Nanobody mutations against a LytTR family regulator

The surface this nanobody covers, on a LytTR family transcriptional regulator from Chitinophagaceae, is a patch of largely hydrophobic strands bordered by loops carrying polar and aromatic side chains. Every structure and binding effect described here is computed, and none is measured.

Target sequence: MLKPFFVYQNKILIRINPEELVCLVAEKNYTKLFLTHKRYYLVRSTLTGILKKLPPEMFIKVHRAYAVSIFFMDKVDRDQLEIGGQSVPISRRYYTSVIEQLNIIE

Starting nanobody: QVQLVEYGGGSVQAGGYLRLSCVASGSISGFFWMGWYRQAPGKERELVASIERGTIIDYADSVKGRFTISRDNAKNTVYLQMNSLKPEDTAVYYCAANGVFQPEEDYWGQGTQVTVSS

Predicted starting complex, target first:
């Protein structure tokens, strides 16, 4: 069982189960956390800072601005991955690191 | 431009069945979320069933055990099998979809009427 984490929303702490976190997107002043059931939260922290608080084996940075939960990665190609039928880019700089973090059975 | 088109609405007697389909078309890379809403006259629109990624399925309590949602990602199509229909299921049924990065920007079909008579 994964330990939940908390984020501030309007000065109130909201509990988030990591199993519900689909992906994270860095923006200018926030990181957007996209969850199941069409929920999202805006967190005033960097993508890298948030990832340090999350299980490192569960959330993989695929782009300087994107991190994705491995439980939602359905297909992974060189320049993109799929989440539930939707494409998400993988930058060249991150591709080798992404592959190294996956549990690949040959 | 993305378009959603519903098919399969109509009139049926109580205890009957209908199968709705919704085909998404246009310049899209796919949708993470697809679902069905319904709205009866004078009532608020309610979520009936949704499917995320093909494995995360939710139903309204009023339709559990009677309705089944499914999707075909290759065809960008979502289905709603409606069994054991009741007069209370009478409504306009709307298909909706959105991408993971714009959860507040739903795409909507124009709706299809489902009428269940006693």
């Amino acid at each position: 069982m994964l330990k939940p984490f908390f984020v501030y929303q309007n000065k109130i702490l909201i509990r988030i189960n990591p199993e519900e976190l689909v992906c994270l997107v860095a923006e200018k002043n926030y990181t957007k956390l996209f969850l199941t059931h069409k929920r999202y939260y805006l967190v005033r922290s960097t993508l890298t800072g948030i990832l340090k608080k999350l299980p490192p084996e569960m959330f993989i940075k695929v782009h300087r601005a994107y991190a994705v939960s491995i439980f939602f990665m359905d297909k992974v190609d060189r320049d993109q991955l799929e989440i539930g039928g939707q494409s998400v880019p993988i930058s060249r700089r991150y591709y080798t690191s992404v592959i190294e973090q996956l549990n690949i059975i040959e | 431009q993305v378009q959603l088109v519903e098919y399969g609405g109509g009139s049926v007697q109580a205890g009957g069945y209908l199968r709705l389909s919704c085909v998404a078309s246009g310049s899209i890379s796919g949708f993470f979320w697809m679902g069905w809403y319904r709205q009866a006259p004078g009532k608020e629109r309610e979520l009936v069933a949704s499917i995320e990624r093909g494995t995360i399925i939710d139903y309204a309590d009023s339709v559990k055990g009677r309705f089944t949602i499914s999707r075909d990602n290759a065809k960008n199509t979502v289905y709603l099998q409606m069994n054991s229909l009741k007069p209370e299921d009478t409504a306009v049924y709307y298909c909706a979809a959105n991408g993971v990065f714009q959860p507040e920007e739903d795409y909507w079909g124009q709706g299809t009427q489902v009428t269940v008579s006693s």

Numbering runs sequentially along each chain, without an antibody scheme. At the start, the nanobody's CDR3 lies across the target strands bearing Phe34, Tyr40 and Val88, CDR1 reaches Val22 and Phe72, and CDR2 meets His37 and Asp74. All mutations are in the nanobody, and each step is compared with the parent sequence, the best design so far.

Step 1. E104D, in CDR3, gives a better predicted binder. Glu104 rests against the target's Tyr40 and hydrogen-bonds to it, while Asp104 keeps just the bond. The shorter side chain may hold its carboxylate in place with less loss of flexibility. Asp104 enters the parent sequence.

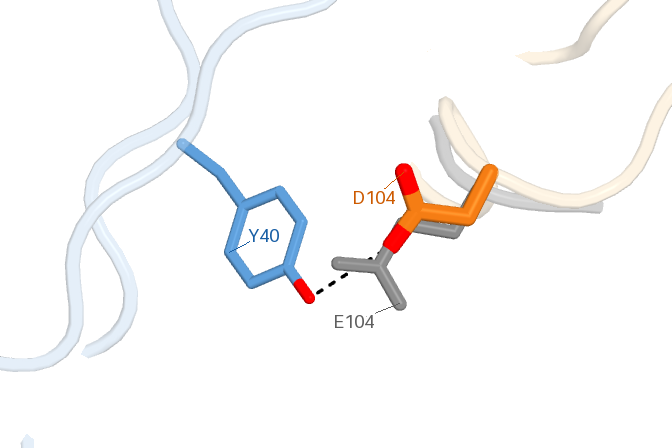
E104D beside the target's Tyr40, with the old side chain gray, the new one orange and target residues blue. Here and below, any dashes link polar atoms that lie close in one sampled model; some don't hold up in repeat predictions, and the text doesn't count them.

Step 2. S29V in CDR1, with F101R and D104E in CDR3, comes out far behind in the prediction and yields no reliable complex. In the parent sequence, Ser29 only grazes the target, whereas Phe101 sits among its Cys23, Val25, Phe34, Tyr66 and Val88. A charge in that hydrophobic patch is a plausible cause, though the mutations are not separated. All are discarded.

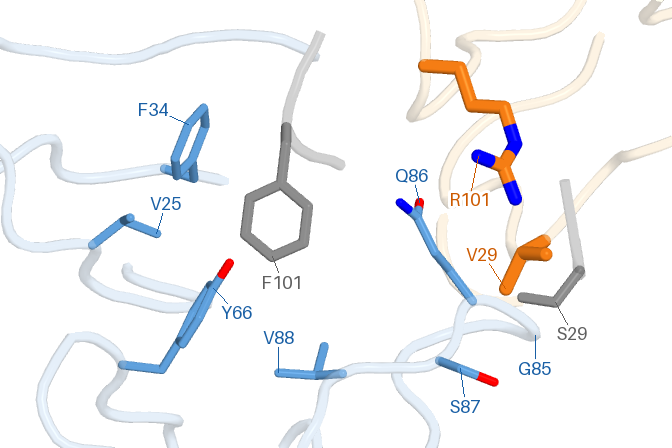
F101R and S29V laid onto the earlier pose, near the target's Val25, Phe34, Ser87 and Val88.

Step 3. F32Y, in CDR1, leaves the prediction about level. Tyr32 keeps the phenylalanine's contacts with the target's Val22 and Ile83, loses Phe72, and adds a backbone hydrogen bond to Gln86. The added hydroxyl seems tolerated without benefit, and Phe32 stays.

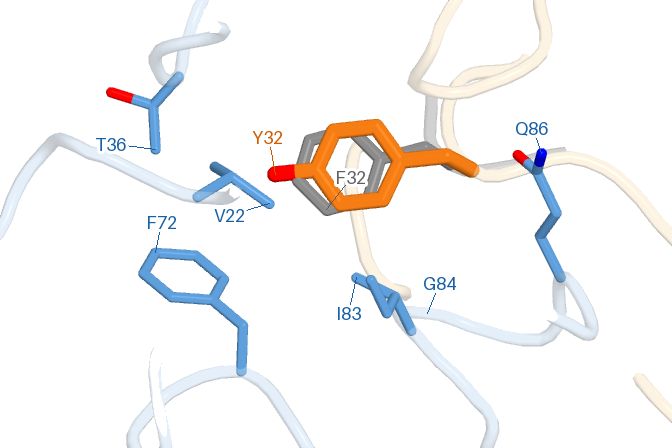
F32Y among the target's Val22, Phe72, Ile83 and Gln86.

Step 4. D58L, in CDR2, has essentially no predicted effect. Both side chains only brush the target's His37 in these models, which may be why removing the charge matters little. Asp58 stays.

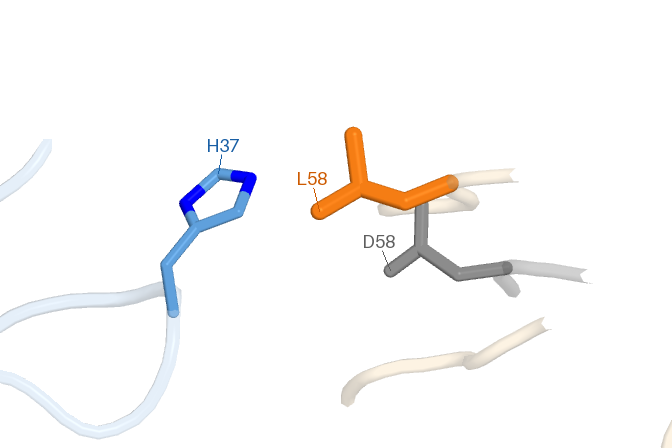
D58L near the target's His37.

Step 5. With V100L in CDR3, the modelled interface improves. Val100 touches only the target's Gln86; leucine keeps the backbone hydrogen bond to that residue and reaches Val22 and Phe34. Its extra length appears to cover hydrophobic surface that valine misses. Leu100 is carried forward.

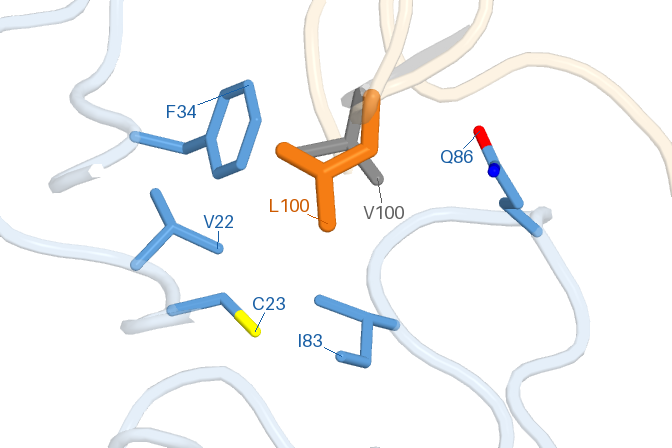
V100L with the target's Val22, Phe34 and Gln86.

Step 6. N98A, in CDR3, is predicted to bind more tightly. Asn98 lies against the target's Lys38 and hydrogen-bonds to it, while alanine hardly reaches it. The contacts do not explain the gain, though a small residue might ease crowding near the lysine. Ala98 joins the parent sequence.

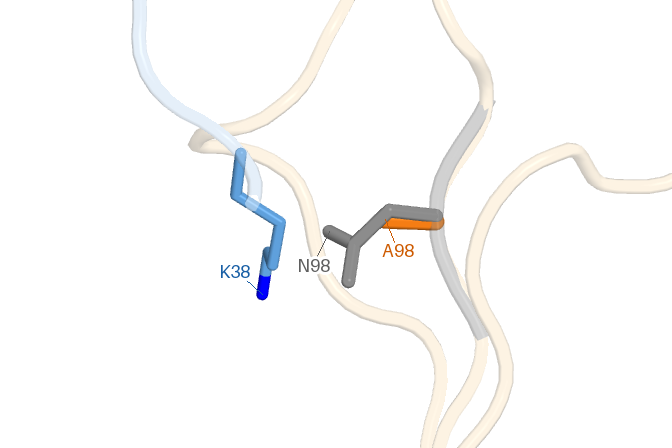
N98A next to the target's Lys38.

Step 7. For F32V, the predicted effect is negative. Phe32 spans the target's Val22, Phe72, Ile83 and Gly84, but valine retains only Gly84. The nanobody's Arg53 also loses its hydrogen bond to the target's Phe71 backbone. Valine is probably too small for the site, and added CDR3 contacts do not compensate. Phe32 remains.

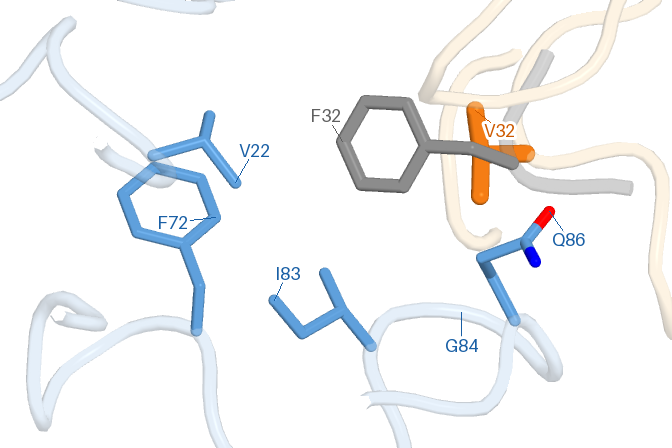
F32V with the target's Val22, Phe72, Ile83 and Gly84.

Step 8. W33D in CDR1, D58K in CDR2 and F101L in CDR3 together make a far poorer predicted binder, with no dependable placement on the target. The set replaces the tryptophan against the target's Lys38, an aspartate here bonded to His37, and the ring in the hydrophobic patch. Losing both aromatic side chains may be too costly, but this step cannot apportion the loss. None is kept.

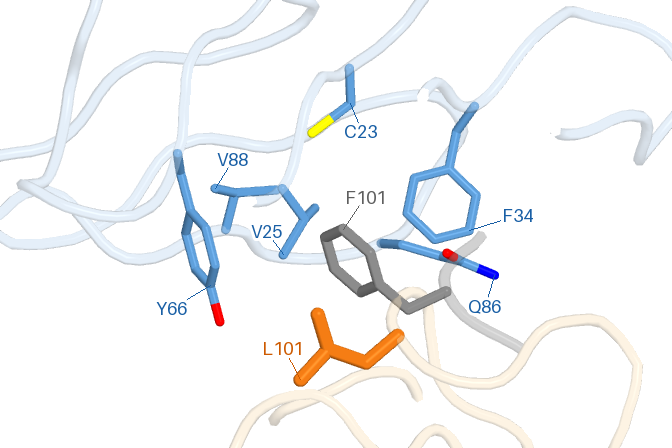
F101L among the target's Cys23, Val25, Phe34, Tyr66 and Val88.

Step 9. When E52L and D58Y in CDR2 accompany F101V, the modelled interface deteriorates sharply and the binding position becomes uncertain. Leucine cannot supply the hydrogen bond from Glu52 to the backbone of the target's His37, tyrosine adds bulk nearby, and valine offers much less surface than Phe101. Any of these could contribute, and the parent sequence stands.

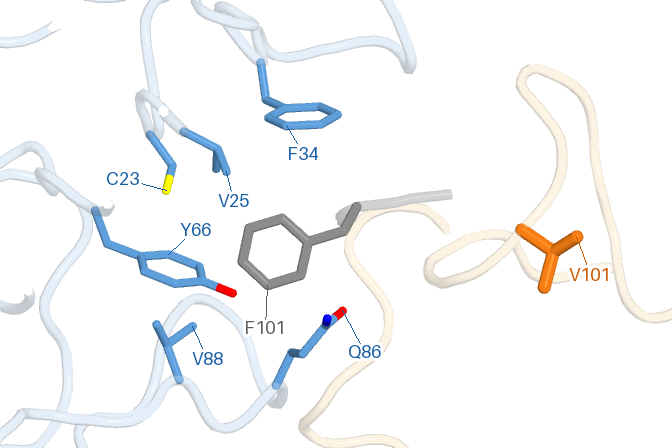
F101V laid onto the earlier pose, with the target's Cys23, Val25, Phe34 and Val88.

Step 10. S29A, F32L and E52N are together predicted to bind far more weakly, and no trustworthy complex emerges. Ser29 bonds to the target's Ser87 through its backbone, which alanine could also do. Likelier causes are the missing ring beside the target's Val22 and Phe72, or the shorter reach toward its His37 backbone. All are dropped.

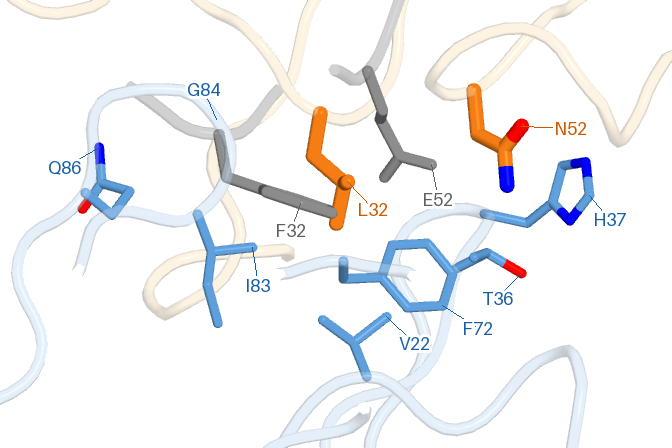
F32L and E52N near the target's Val22, Thr36, His37 and Phe72.

Step 11. S29N makes no appreciable difference to the prediction. Asparagine preserves the backbone-to-backbone hydrogen bond with the target's Ser87, a contact that needs no particular side chain. Ser29 is retained.

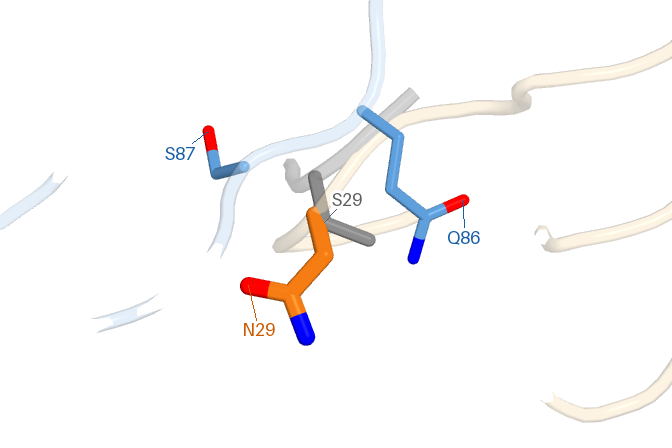
S29N beside the target's Gln86 and Ser87.

Step 12. A98P has a strongly negative predicted effect, leaving the nanobody without a convincing position. Ala98 only skims the target's Lys38, so lost contact is an unlikely explanation. Proline restricts the backbone and lacks an amide hydrogen, which may distort the base of CDR3. Ala98 stays.

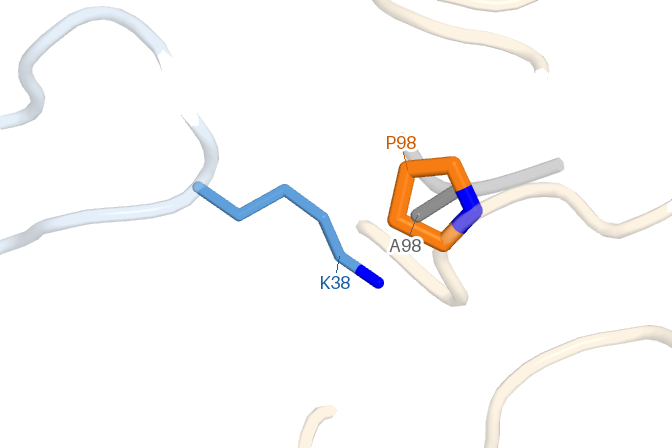
A98P laid onto the earlier pose, near the target's Lys38.

Step 13. L100F comes out far behind in the prediction. The ring touches the target's Val22, Cys23, Phe34 and Gln86, but the backbone hydrogen bond that Leu100 makes to Gln86 disappears. So do bonds from the nanobody's Ser29, Phe32 and Arg53. The extra bulk seems to push the loops out of place, and leucine is kept.

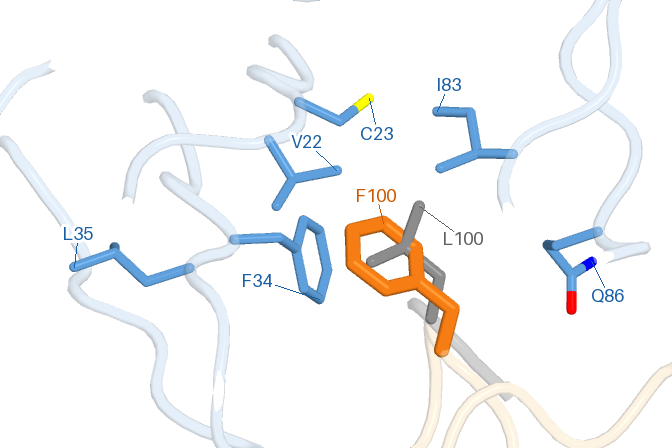
L100F against the target's Val22, Cys23, Phe34 and Gln86.

Step 14. D58K, together with G99R and D106V in CDR3, comes out ahead in the prediction. Lys58 lies against the target's His37 in place of the aspartate's hydrogen bond, Arg99 scarcely touches Gln86, much like the glycine, and Val106 gives up a salt bridge to Lys38. Elsewhere, the nanobody's Glu52 gains a hydrogen bond to the target's His37 side chain and Arg53 gains one to its Met73 backbone, while CDR1 loses bonds to Gln86 and Ser87. A better-seated CDR2 may explain the gain, but no single mutation can be credited. All three enter the parent sequence.

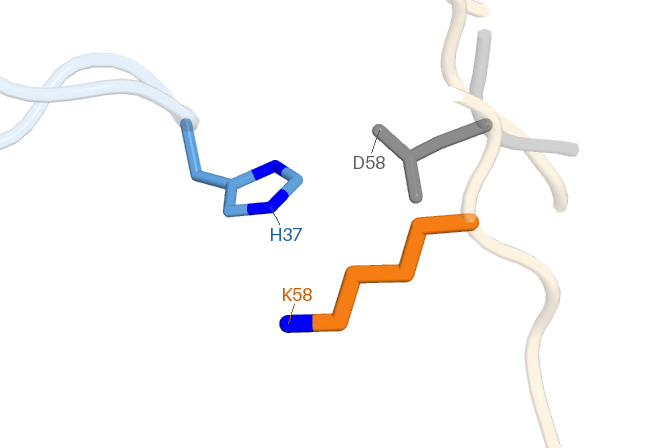
D58K beside the target's His37.

Step 15. F32V, on this new parent sequence, is a far poorer predicted binder. Valine again keeps only the target's Gly84, giving up Val22, Thr36 and Phe72. The nanobody's Glu52 loses its bond to the His37 side chain, and Arg53 loses those to the Phe71 and Met73 backbones. The ring at position 32 appears to help position CDR2 as well as filling its own site, and it stays.

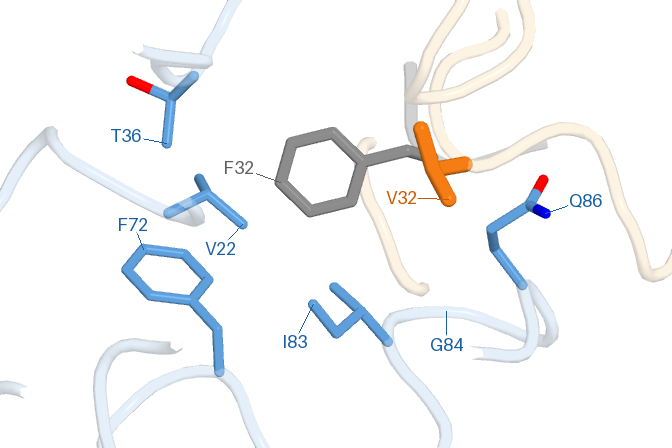
F32V with the target's Val22, Thr36, Phe72 and Gly84.

Step 16. With W33D alone, the modelled interface deteriorates severely. Trp33 lies against the target's His37 and Lys38; aspartate forms a salt bridge with Lys38 but leaves His37, and the CDR2 bonds gained in step 14 vanish. An exposed charge pair apparently cannot replace the broad indole surface. This mutation may also have contributed to the loss in step 8. Trp33 is retained.

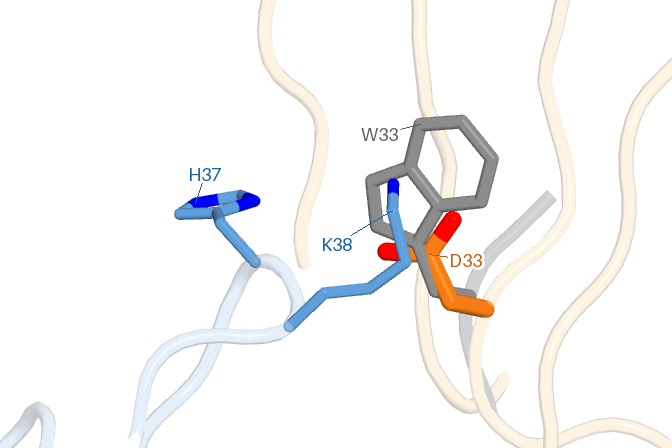
W33D with the target's His37 and Lys38.

The best design overall comes from step 14 and carries D58K, N98A, G99R, V100L, E104D and D106V. It is predicted to bind far more tightly than the starting nanobody, with a confidently modelled interface.

Final nanobody: QVQLVEYGGGSVQAGGYLRLSCVASGSISGFFWMGWYRQAPGKERELVASIERGTIIKYADSVKGRFTISRDNAKNTVYLQMNSLKPEDTAVYYCAAARLFQPDEVYWGQGTQVTVSS

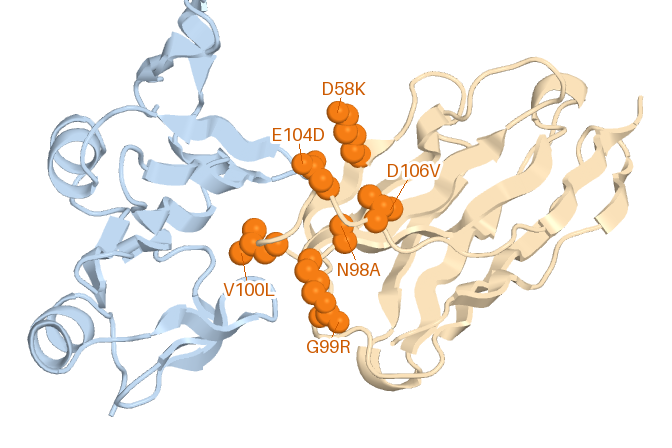
The final complex, with the target pale blue, the nanobody pale orange and side chains that differ from the start as orange spheres.

The predictions favor well-fitted hydrophobic side chains at the center of this site. Nanobody position 32 does best with an aromatic ring near the target's Val22 and Phe72, and position 33 with tryptophan against His37 and Lys38. Position 100 suits leucine, between the smaller valine and bulkier phenylalanine, with its backbone bonded to the target's Gln86. Phe101, over the target's Cys23, Phe34 and Val88, is worth preserving, although its replacements appear only alongside other mutations.

Around the rim, the favored design pairs Asp104 with the target's Tyr40, Glu52 with His37, and Arg53 with Asp74 and the neighboring backbone. Position 98 prefers alanine, while positions 29 and 58 tolerate some variation. The predictions argue against shrinking the aromatic residues, enlarging Leu100, placing proline at 98, or trading the Trp33 ring for a salt bridge to the target's Lys38.